Scientist: The target is a carrier domain-containing protein from bacteria, possibly one domain of something longer. The binder is a 94-residue minibinder. Here are both starting sequences.
Target: MQDRIQDIIIHSLKELNEELEKVELENPTIETRLYGVDGVLDSLALVTLITDLEEKISEEFGKNITLADERAMSQRRSPFRDVKSLVEYIEILLKEENDE
Starting binder: SNWLKDLLESKLEKIKKANNKEFKEIAKESYNILTEIVKEGFGLSKEIIDELKKLVGLLKEAIEVKGDEKKLKYLKRIAEKLIIFIIALIKAEN

Here is the predicted structure of the unmutated complex.
């Protein structure tokens, strides 16, 4: 599950980088910083990424998730800090959708 | 409660329920209002003003879309998320 999520995130970051043209996003990894301190995305780039990911994750796993909500914004450690954190958060959301 | 938060929450509710044609109408109205807020400042923090400028730019892009329904739907979804982000920022400052 996590490898599939990671691949989707990396692909979306490369697509986003066609506009951003950031060296840090040419070859993203699990450790790539996204938003916040040392992050390469501003708020608009972040919400653009989130919009793309919600669509792609729904297509891949057949489940609707919401990344941009009060829950995500209120966490002490942001799920948007780096690729690893985002993978882990998306996996949690997908498991919750299964359990209902 | 913060008047800007209430305004943005109202716009978010309308945008969520809107089809593309309705979103474009809401974008025009919101662009005019938010542009004035950015110009006047109203004692808002620099961080909030900077985020409002990003939203204004996004709404302008949406207003200018012609015939590309897929792009307009995409911009609508981005606008919703940016508004949610700004609301969260306002709450964090209070």
């Amino acid at each position: 599950m996590q490898d599939r999520i990671q691949d989707i995130i990396i692909h979306s970051l490369k697509e986003l980088n066609e506009e951003l043209e950031k060296v840090e996003l040419e070859n993203p990894t699990i450790e790539t910083r996204l938003y916040g301190v040392d992050g390469v995305l501003d708020s608009l780039a972040l919400v653009t990424l989130i919009t793309d990911l919600e669509e792609k994750i729904s297509e891949e796993f057949g489940k609707n998730i919401t990344l941009a909500d009060e829950r995500a914004m209120s966490q002490r450690r942001s799920p948007f800090r780096d690729v690893k954190s985002l993978v882990e958060y998306i996996e949690i959301l997908l498991k919750e959708e299964n359990d209902e | 409660s913060n008047w800007l938060k209430d305004l943005l929450e109202s716009k978010l509710e309308k945008i969520k329920k809107a089809n593309n044609k309705e979103f474009k109408e809401i974008a025009k109205e919101s662009y005019n209002i938010l542009t004035e807020i950015v110009k006047e400042g109203f004692g808002l923090s620099k961080e909030i003003i900077d985020e409002l400028k990003k939203l204004v730019g996004l709404l302008k892009e949406a207003i200018e879309v012609k015939g590309d329904e897929k792009k307009l739907k995409y911009l609508k979804r981005i606008a919703e998320k940016l508004i949610i982000f700004i609301i969260a920022l306002i709450k964090a400052e209070n």
Where does the binder sit?

Colleague: On the target's helix running from about Leu44 to Glu55, plus a neighboring patch around Ala68, Asp69 and Met73. Ser43 marks one end of that helix, Val47, Thr48, Ile50 and Thr51 lie along it, and Glu54 and Glu55 add negative charge at the far end.

Scientist: And what does the binder bring to it?

Colleague: Two helices. On helix 3, Glu51 hydrogen-bonds to the target's Ser43, and Lys54 reaches Ser43 and Asp42. Helix 4 does most of the work: Tyr74, Arg77, Ile78 and Lys81 line up along the target's helix, Phe85 sits near Tyr35, Ser43 and Met73, and Ala88 rests on Met73. The structures are models and so are the binding outcomes; nothing here has been measured, so read every effect as a prediction.

Scientist: Start with Glu51Arg + Lys81Ser, one edit on each helix. Is predicted binding impaired?

Colleague: Yes, by a large margin, so the template stays as it is. Glu51 had its hydrogen bond to Ser43; Lys81 packed against Val47, Ile50, Thr51 and Ala68 and paired with Glu54. With both edits, the model no longer places the binder reliably. Swapping an acid for a base and shortening a long side chain may each hurt, but the pair can't be separated.

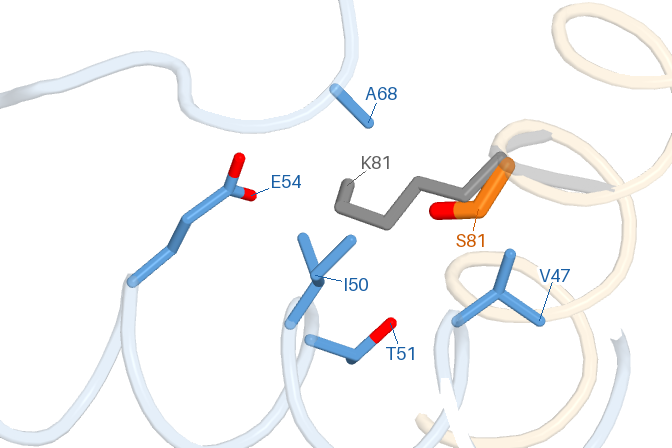
Close-up of Lys81Ser, the variant laid onto the earlier design's pose, with the old side chain in gray, the new one in orange and target residues Val47, Ile50, Thr51, Glu54 and Ala68 in blue. The close-ups each come from a single predicted structure, whose polar contacts are dashed; the description keeps to bonds found in a majority of the models.

Scientist: Next, Tyr74Arg on helix 4. Rank it against the template: which is predicted to bind more strongly?

Colleague: The variant, so Arg74 joins the template. The contacts don't explain it. Tyr74 packed on Thr51, while Arg74 only grazes Thr48 and Thr51, and nearby Arg77 loses its hydrogen bond to the backbone of Thr51 and its salt bridge with Glu55. A positive charge near the target's acidic residues may help, but that is an inference.

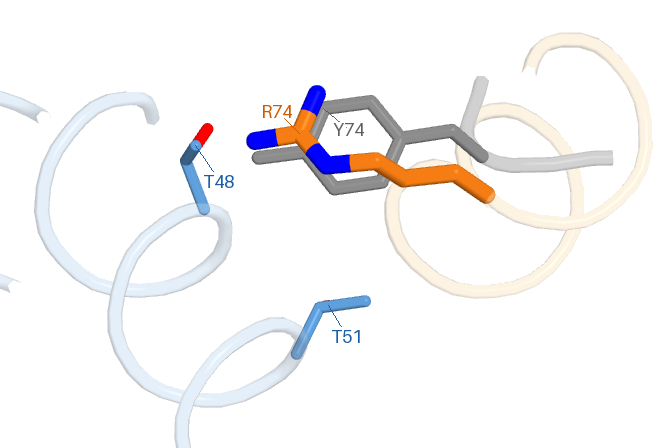
Close-up of Tyr74Arg near target residues Thr48 and Thr51.

Scientist: Same position, Arg74Glu. A verdict on the predicted consequence?

Colleague: Decline. Arg74 stays. Both side chains touch the target only lightly, Arg at Thr48 and Thr51, Glu at Thr51 alone. The likelier problem is charge: a glutamate here adds a negative group close to the target's own Glu54 and Glu55.

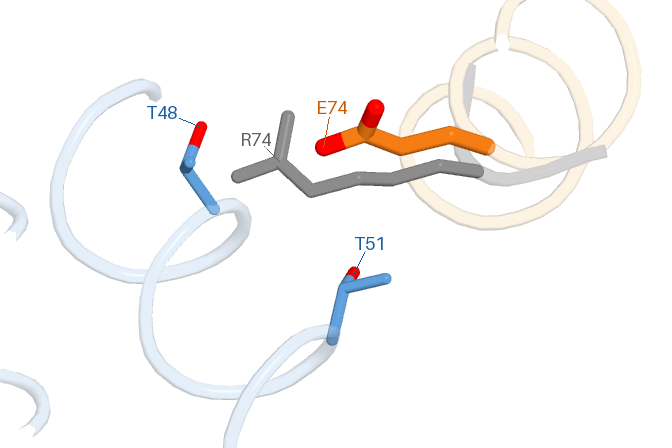
Close-up of Arg74Glu near target residues Thr48 and Thr51.

Scientist: Back to helix 3, with Glu51Asp. Is the complex predicted to be more or less stable?

Colleague: About equally stable, and the template keeps Glu51. Aspartate holds the hydrogen bond to Ser43, which probably explains the tie: the acid group survives, one carbon shorter. The neighbors do rearrange. Lys54 trades its polar contacts with Asp42 and Ser43 for packing on Asp42 and Leu44, and Phe85 moves from Ser43 to Leu46.

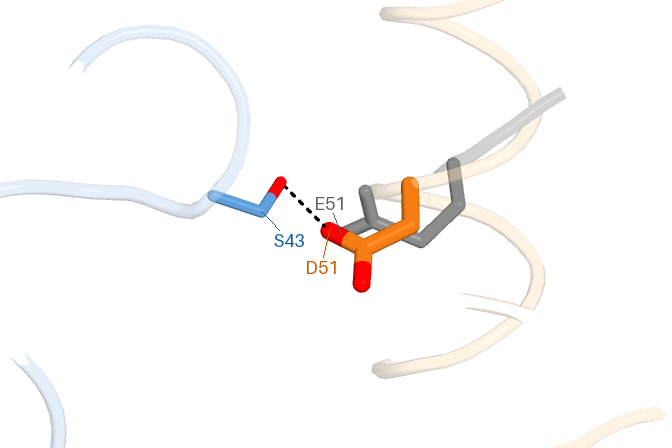
Close-up of Glu51Asp at target residue Ser43.

Scientist: Then Ile78Gln + Leu82Trp, both on helix 4. Is predicted binding impaired?

Colleague: Yes, severely, and neither edit is kept. Ile78 packed on Thr48 and Thr51, and Leu82 lay lightly against Ser43, Leu44 and Val47. The variant gives no dependable placement on the target. A polar glutamine in a greasy spot and a large tryptophan in a small one are both plausible culprits; this round can't say which matters more.

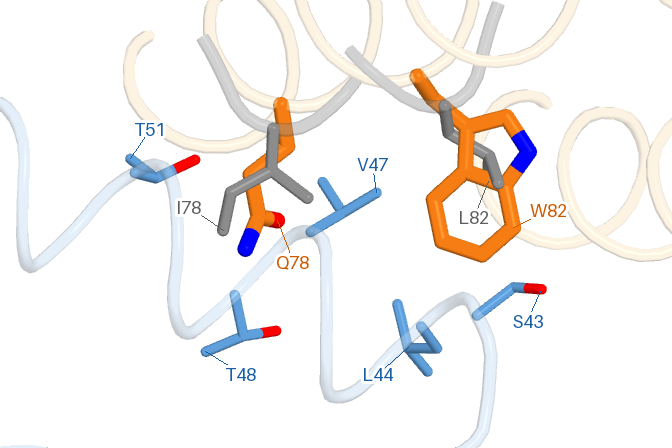
Close-up of Ile78Gln + Leu82Trp near target residues Ser43, Leu44, Val47, Thr48 and Thr51.

Scientist: Ile84Arg, further along helix 4. Which is predicted to bind more strongly, variant or template?

Colleague: Neither; they look equivalent, and Ile84 stays. It makes only light contact with Ala68, Asp69 and Met73, and Arg84 keeps just a touch of Ala68. Lys81 picks up a hydrogen bond to Thr51. With so little resting on this side chain, the swap has little to disturb.

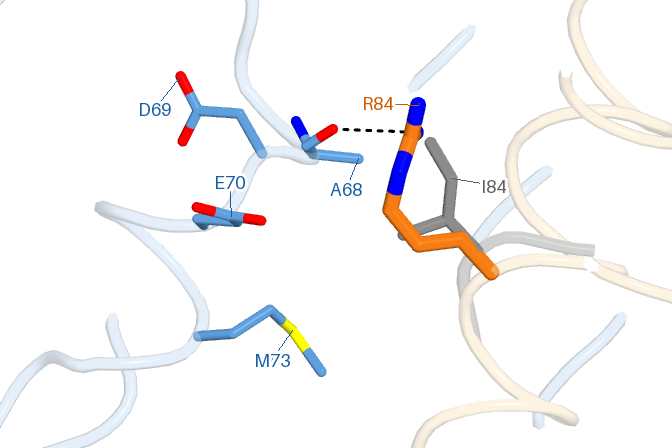
Close-up of Ile84Arg near target residues Ala68, Asp69, Glu70 and Met73.

Scientist: Ile78Met + Phe85Leu, again on helix 4. One word?

Colleague: Improvement, as predicted, and both edits enter the template. Met78 keeps Thr48 and Thr51 and adds Val47. Leu85 gives up Tyr35 and Ser43 but packs on Met73. Elsewhere, Leu58 now packs on Leu44 and Arg74 on Thr51. Longer, flexible methionine may follow the target's helix better, though the gain belongs to the pair.

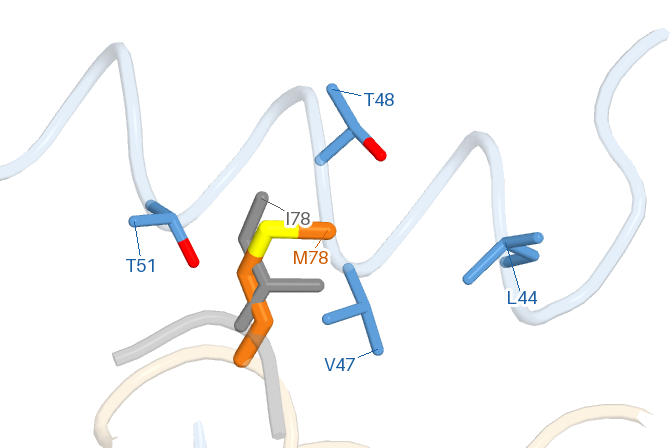
Close-up of Ile78Met, from the variant Ile78Met + Phe85Leu, near target residues Leu44, Val47, Thr48 and Thr51.

Scientist: Now Met78Phe. More or less stable, by prediction?

Colleague: Much less stable, so Met78 remains. Phe78 still packs on Val47, Thr48 and Thr51, so its own contacts look intact. What goes missing is beside it: Arg74 and Arg77 both stop packing on Thr51. A stiff aromatic ring may crowd them where methionine can bend.

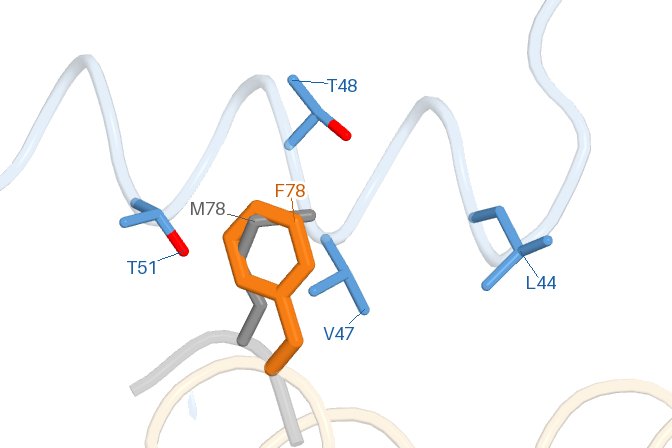
Close-up of Met78Phe near target residues Leu44, Val47, Thr48 and Thr51.

Scientist: Arg77Glu, one turn before Thr or Lys at 81. Is predicted binding impaired?

Colleague: No, it's preserved, though the template keeps Arg77. That is surprising: Arg77 packs on Thr51 and forms a salt bridge with Glu54, while Glu77 merely brushes Thr51. Reversing the charge beside an acidic residue should cost something, and the contacts don't show what makes up for it.

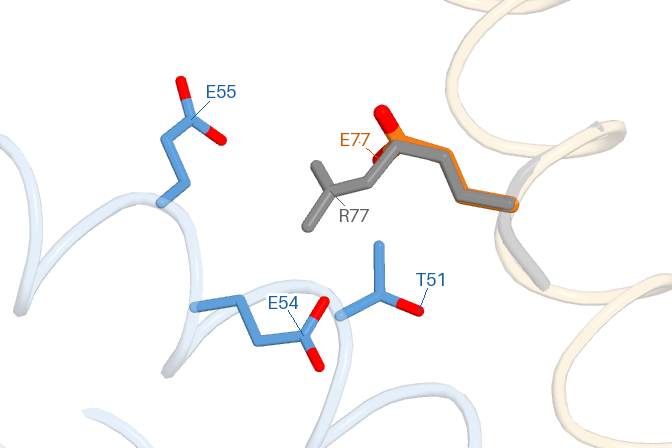
Close-up of Arg77Glu near target residues Thr51, Glu54 and Glu55.

Scientist: Leu82Ile + Leu85Ala. Which is predicted to bind more strongly?

Colleague: The template, by a wide margin, so both leucines stay. Leu82 touches Ser43 and Val47 lightly, and Leu85 packs on Met73. In the variant, the binder has no reliable position. Alanine removes most of the greasy bulk at 85, a likely contributor, but the isoleucine at 82 came with it.

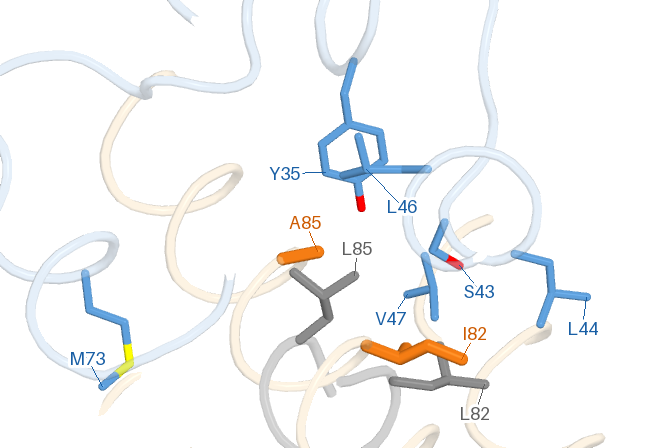
Close-up of Leu82Ile + Leu85Ala near target residues Tyr35, Ser43, Leu44, Leu46, Val47 and Met73.

Scientist: Lys81Thr. A verdict on the predicted consequence?

Colleague: Improvement, and Thr81 joins the template. The salt bridge between Lys81 and Glu54 disappears, yet Thr81 still packs on Val47, Ile50 and Ala68. Arg77 gains a hydrogen bond to the backbone of Ala68, and Leu85 now packs on Leu46. Perhaps a small, uncharged side chain simply suits this mostly nonpolar spot better than a long charged one.

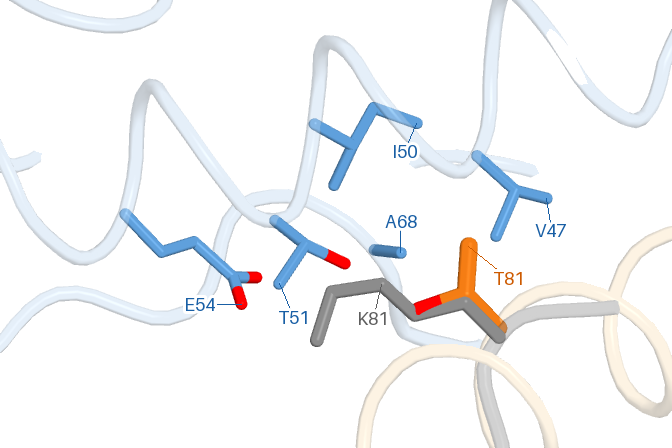
Close-up of Lys81Thr near target residues Val47, Ile50, Thr51, Glu54 and Ala68.

Scientist: Ile84Gly. Would the complex be more or less stable?

Colleague: Less stable, by prediction, and Ile84 is retained. In this template it packs on Asp69 and Met73; glycine leaves only a faint contact with Met73. Arginine was tolerated here earlier, so the loss is probably about having no side chain at all, rather than about losing a greasy one.

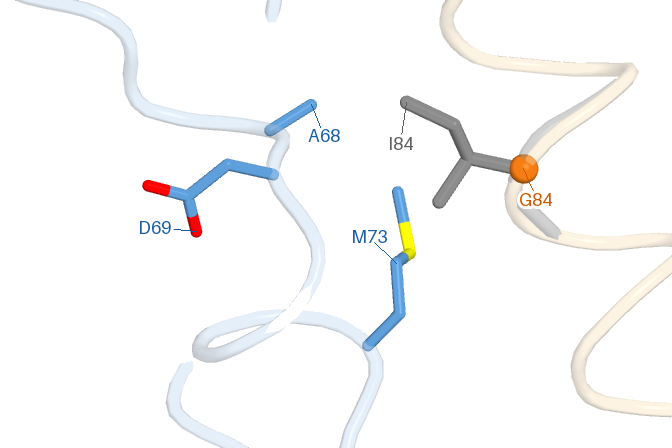
Close-up of Ile84Gly near target residues Ala68, Asp69 and Met73.

Scientist: Glu51Tyr on helix 3. Is predicted binding impaired?

Colleague: Yes, heavily, so Glu51 stays. Tyr51 is not idle: it hydrogen-bonds to Tyr35 and packs on Ser43. But the acid's hydrogen bond to Ser43 is gone, and so is the one from Lys54. Aspartate kept the acid and broke even; a bulky, neutral ring seems a poor substitute.

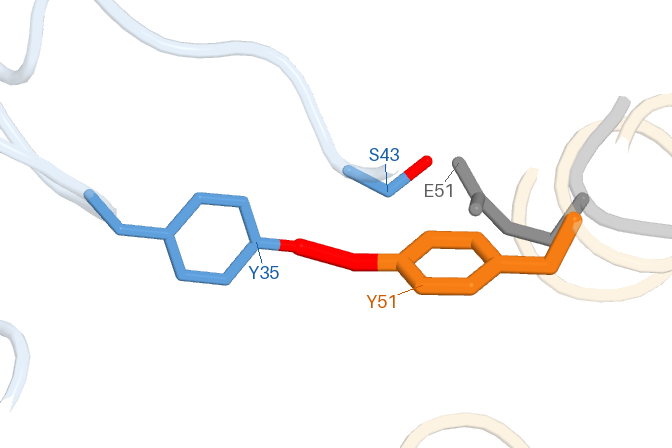
Close-up of Glu51Tyr near target residues Tyr35 and Ser43.

Scientist: Glu51Val + Leu82Val. Rank it against the template.

Colleague: The template is predicted to bind far more strongly, and it carries on unchanged. Val51 packs on Leu44 and Val47 instead of hydrogen-bonding to Ser43, while Val82 still packs on Val47. The whole binder shifts, however. It gains a salt bridge from Arg74 to Glu59, but loses Lys54's bond to Ser43, Leu58's packing on Leu44 and Arg77's bond to the Ala68 backbone. Losing the acid at 51 may be part of it; the two edits aren't separable.

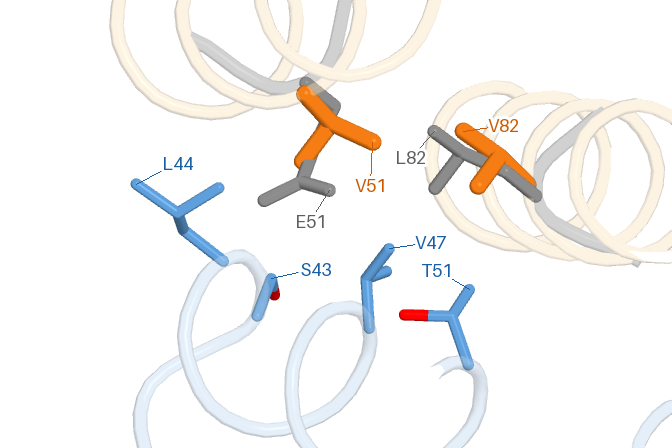
Close-up of Glu51Val + Leu82Val, the old binder laid onto the new pose, near target residues Ser43, Leu44, Val47 and Thr51.

Scientist: Arg74Tyr, which restores the starting residue. One word?

Colleague: None: no predicted change, and Arg74 stays. Arg74 now packs on Thr51 and pairs with Glu55. Tyr74 also packs on Thr51 and hydrogen-bonds to the backbone of Thr48, though Leu85 loses Leu46. One polar contact may offset the other. Arginine's earlier advantage over tyrosine evidently depended on the template around it.

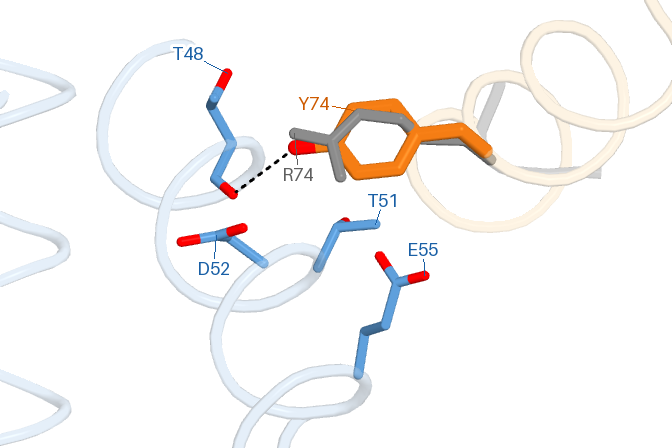
Close-up of Arg74Tyr near target residues Thr48, Thr51, Asp52 and Glu55.

Scientist: Met78Ile, also a return to the starting residue. More or less stable?

Colleague: Less stable, by prediction, so Met78 holds its place. Ile78 packs only on Thr51, where methionine also covers Val47 and Thr48. Arg77 loses the Ala68 backbone and Leu85 loses Leu46, against one gain, Ile84 on Ala68. The shorter, branched side chain probably can't cover as much of the helix.

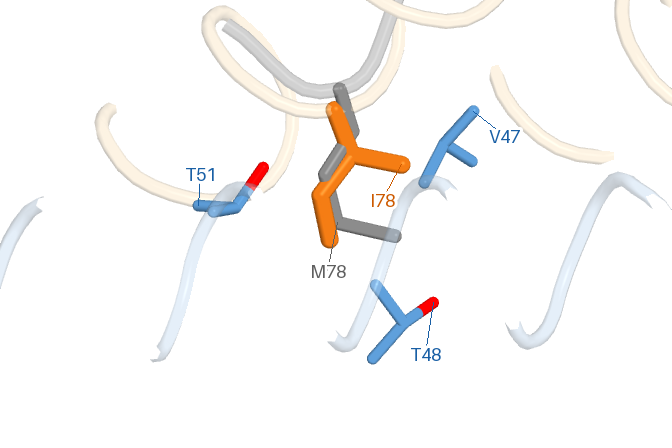
Close-up of Met78Ile near target residues Val47, Thr48 and Thr51.

Scientist: Arg77Tyr. Is predicted binding impaired?

Colleague: Yes, badly, and Arg77 stays. It packs on Thr51, pairs with Glu54 and hydrogen-bonds to the backbone of Ala68; Tyr77 only skims Thr51, though Ile84 gains Ala68. Losing those polar contacts is a reasonable suspect. But glutamate also gave up the Glu54 pairing and broke even, in a template that still had Lys81, so the reason remains open.

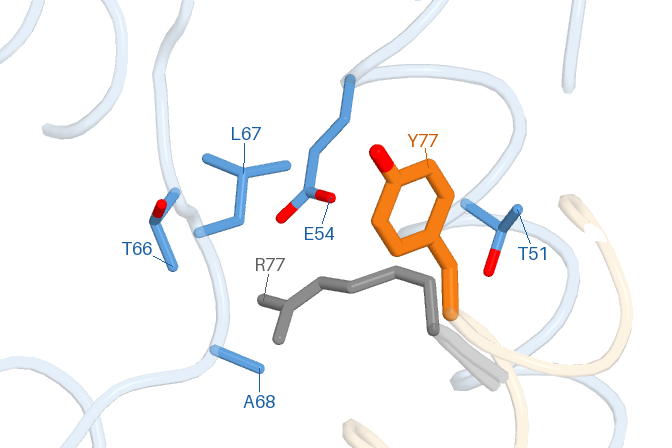
Close-up of Arg77Tyr near target residues Thr51, Glu54, Thr66, Leu67 and Ala68.

Scientist: Lys14Gln + Thr81Pro, on helices 1 and 4. Which is predicted to bind more strongly?

Colleague: The template, by far, so neither edit is adopted. Residue 14 has no steady contact with the target before or after. Pro81 keeps Val47 but loses Ile50 and Ala68, and contacts made by Leu58, Arg77 and Leu85 go too. Proline disrupts helices, so it is the likelier cause, though the round doesn't isolate it.

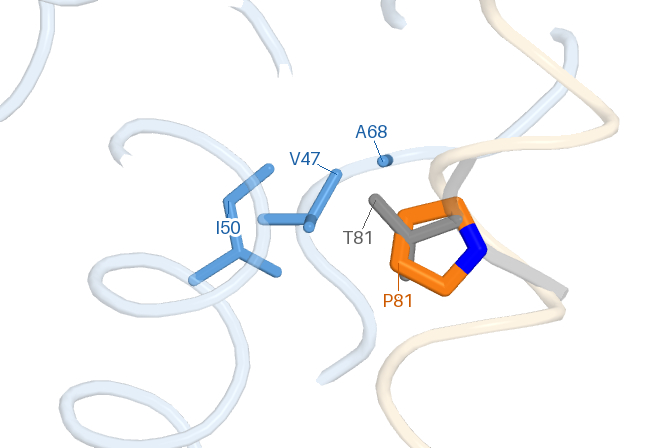
Close-up of Thr81Pro, from the variant Lys14Gln + Thr81Pro, near target residues Val47, Ile50 and Ala68.

Scientist: Leu85Ile. One word?

Colleague: None; predicted binding is about the same, and Leu85 stays. Leucine packs on Leu46 and Met73, while isoleucine touches Tyr35, Leu46, Val47 and Met73 more lightly. The two are equally greasy and similar in size, which probably accounts for the tie.

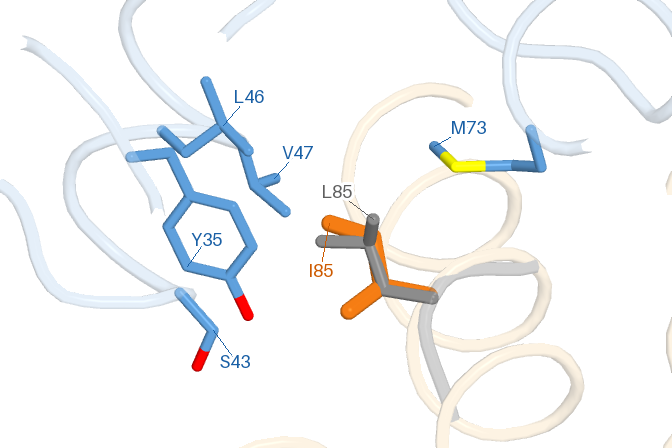
Close-up of Leu85Ile near target residues Tyr35, Ser43, Leu46, Val47 and Met73.

Scientist: So which design comes out on top overall?

Colleague: The template as it now stands: the start plus Tyr74Arg, Ile78Met, Lys81Thr and Phe85Leu. It is predicted to bind far better than the starting design.
Final binder: SNWLKDLLESKLEKIKKANNKEFKEIAKESYNILTEIVKEGFGLSKEIIDELKKLVGLLKEAIEVKGDEKKLKRLKRMAETLIILIIALIKAEN

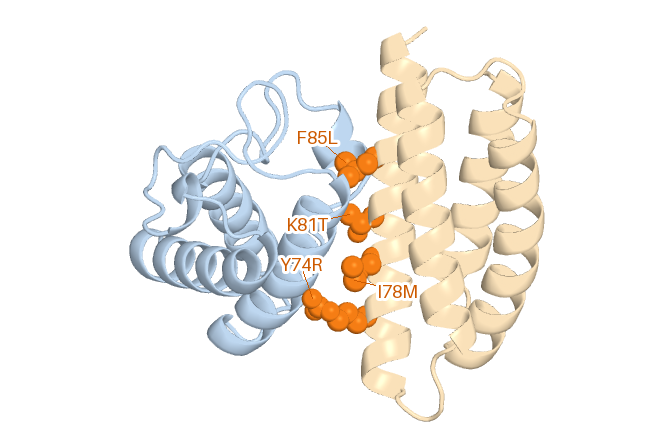
The whole final complex, with the target in pale blue, the binder in pale orange, and the side chains that differ from the start as orange spheres.

Scientist: What does this target want from a binder, then?

Colleague: The predictions favor a helix laid along the target's Val47 to Thr51 stretch, with mid-sized greasy side chains facing it. At 78, methionine does best; isoleucine covers less, and phenylalanine fares much worse. At 85, leucine and isoleucine are interchangeable, while alanine appears only in a failed pair. Leu82 is best left alone, with the caveat that it was only ever changed alongside another residue.

Scientist: And 81 and 84?

Colleague: Position 81 favors small, uncharged threonine over lysine. Proline there is a poor bet, and serine is unresolved, since each came with a second edit. Position 84 needs some side chain: isoleucine or arginine will do, glycine won't.

Scientist: What about the polar positions?

Colleague: Keep a short acid at 51, glutamate or aspartate, to hydrogen-bond to Ser43; tyrosine does badly, and arginine and valine both sit in failed pairs. Lys54 supports the same corner, but was never varied. Near Glu54 and Glu55, position 74 accepts arginine or tyrosine but not glutamate. At 77, arginine is the safe choice and tyrosine the one to avoid; glutamate passed once, in an earlier template, so charge alone isn't the rule there.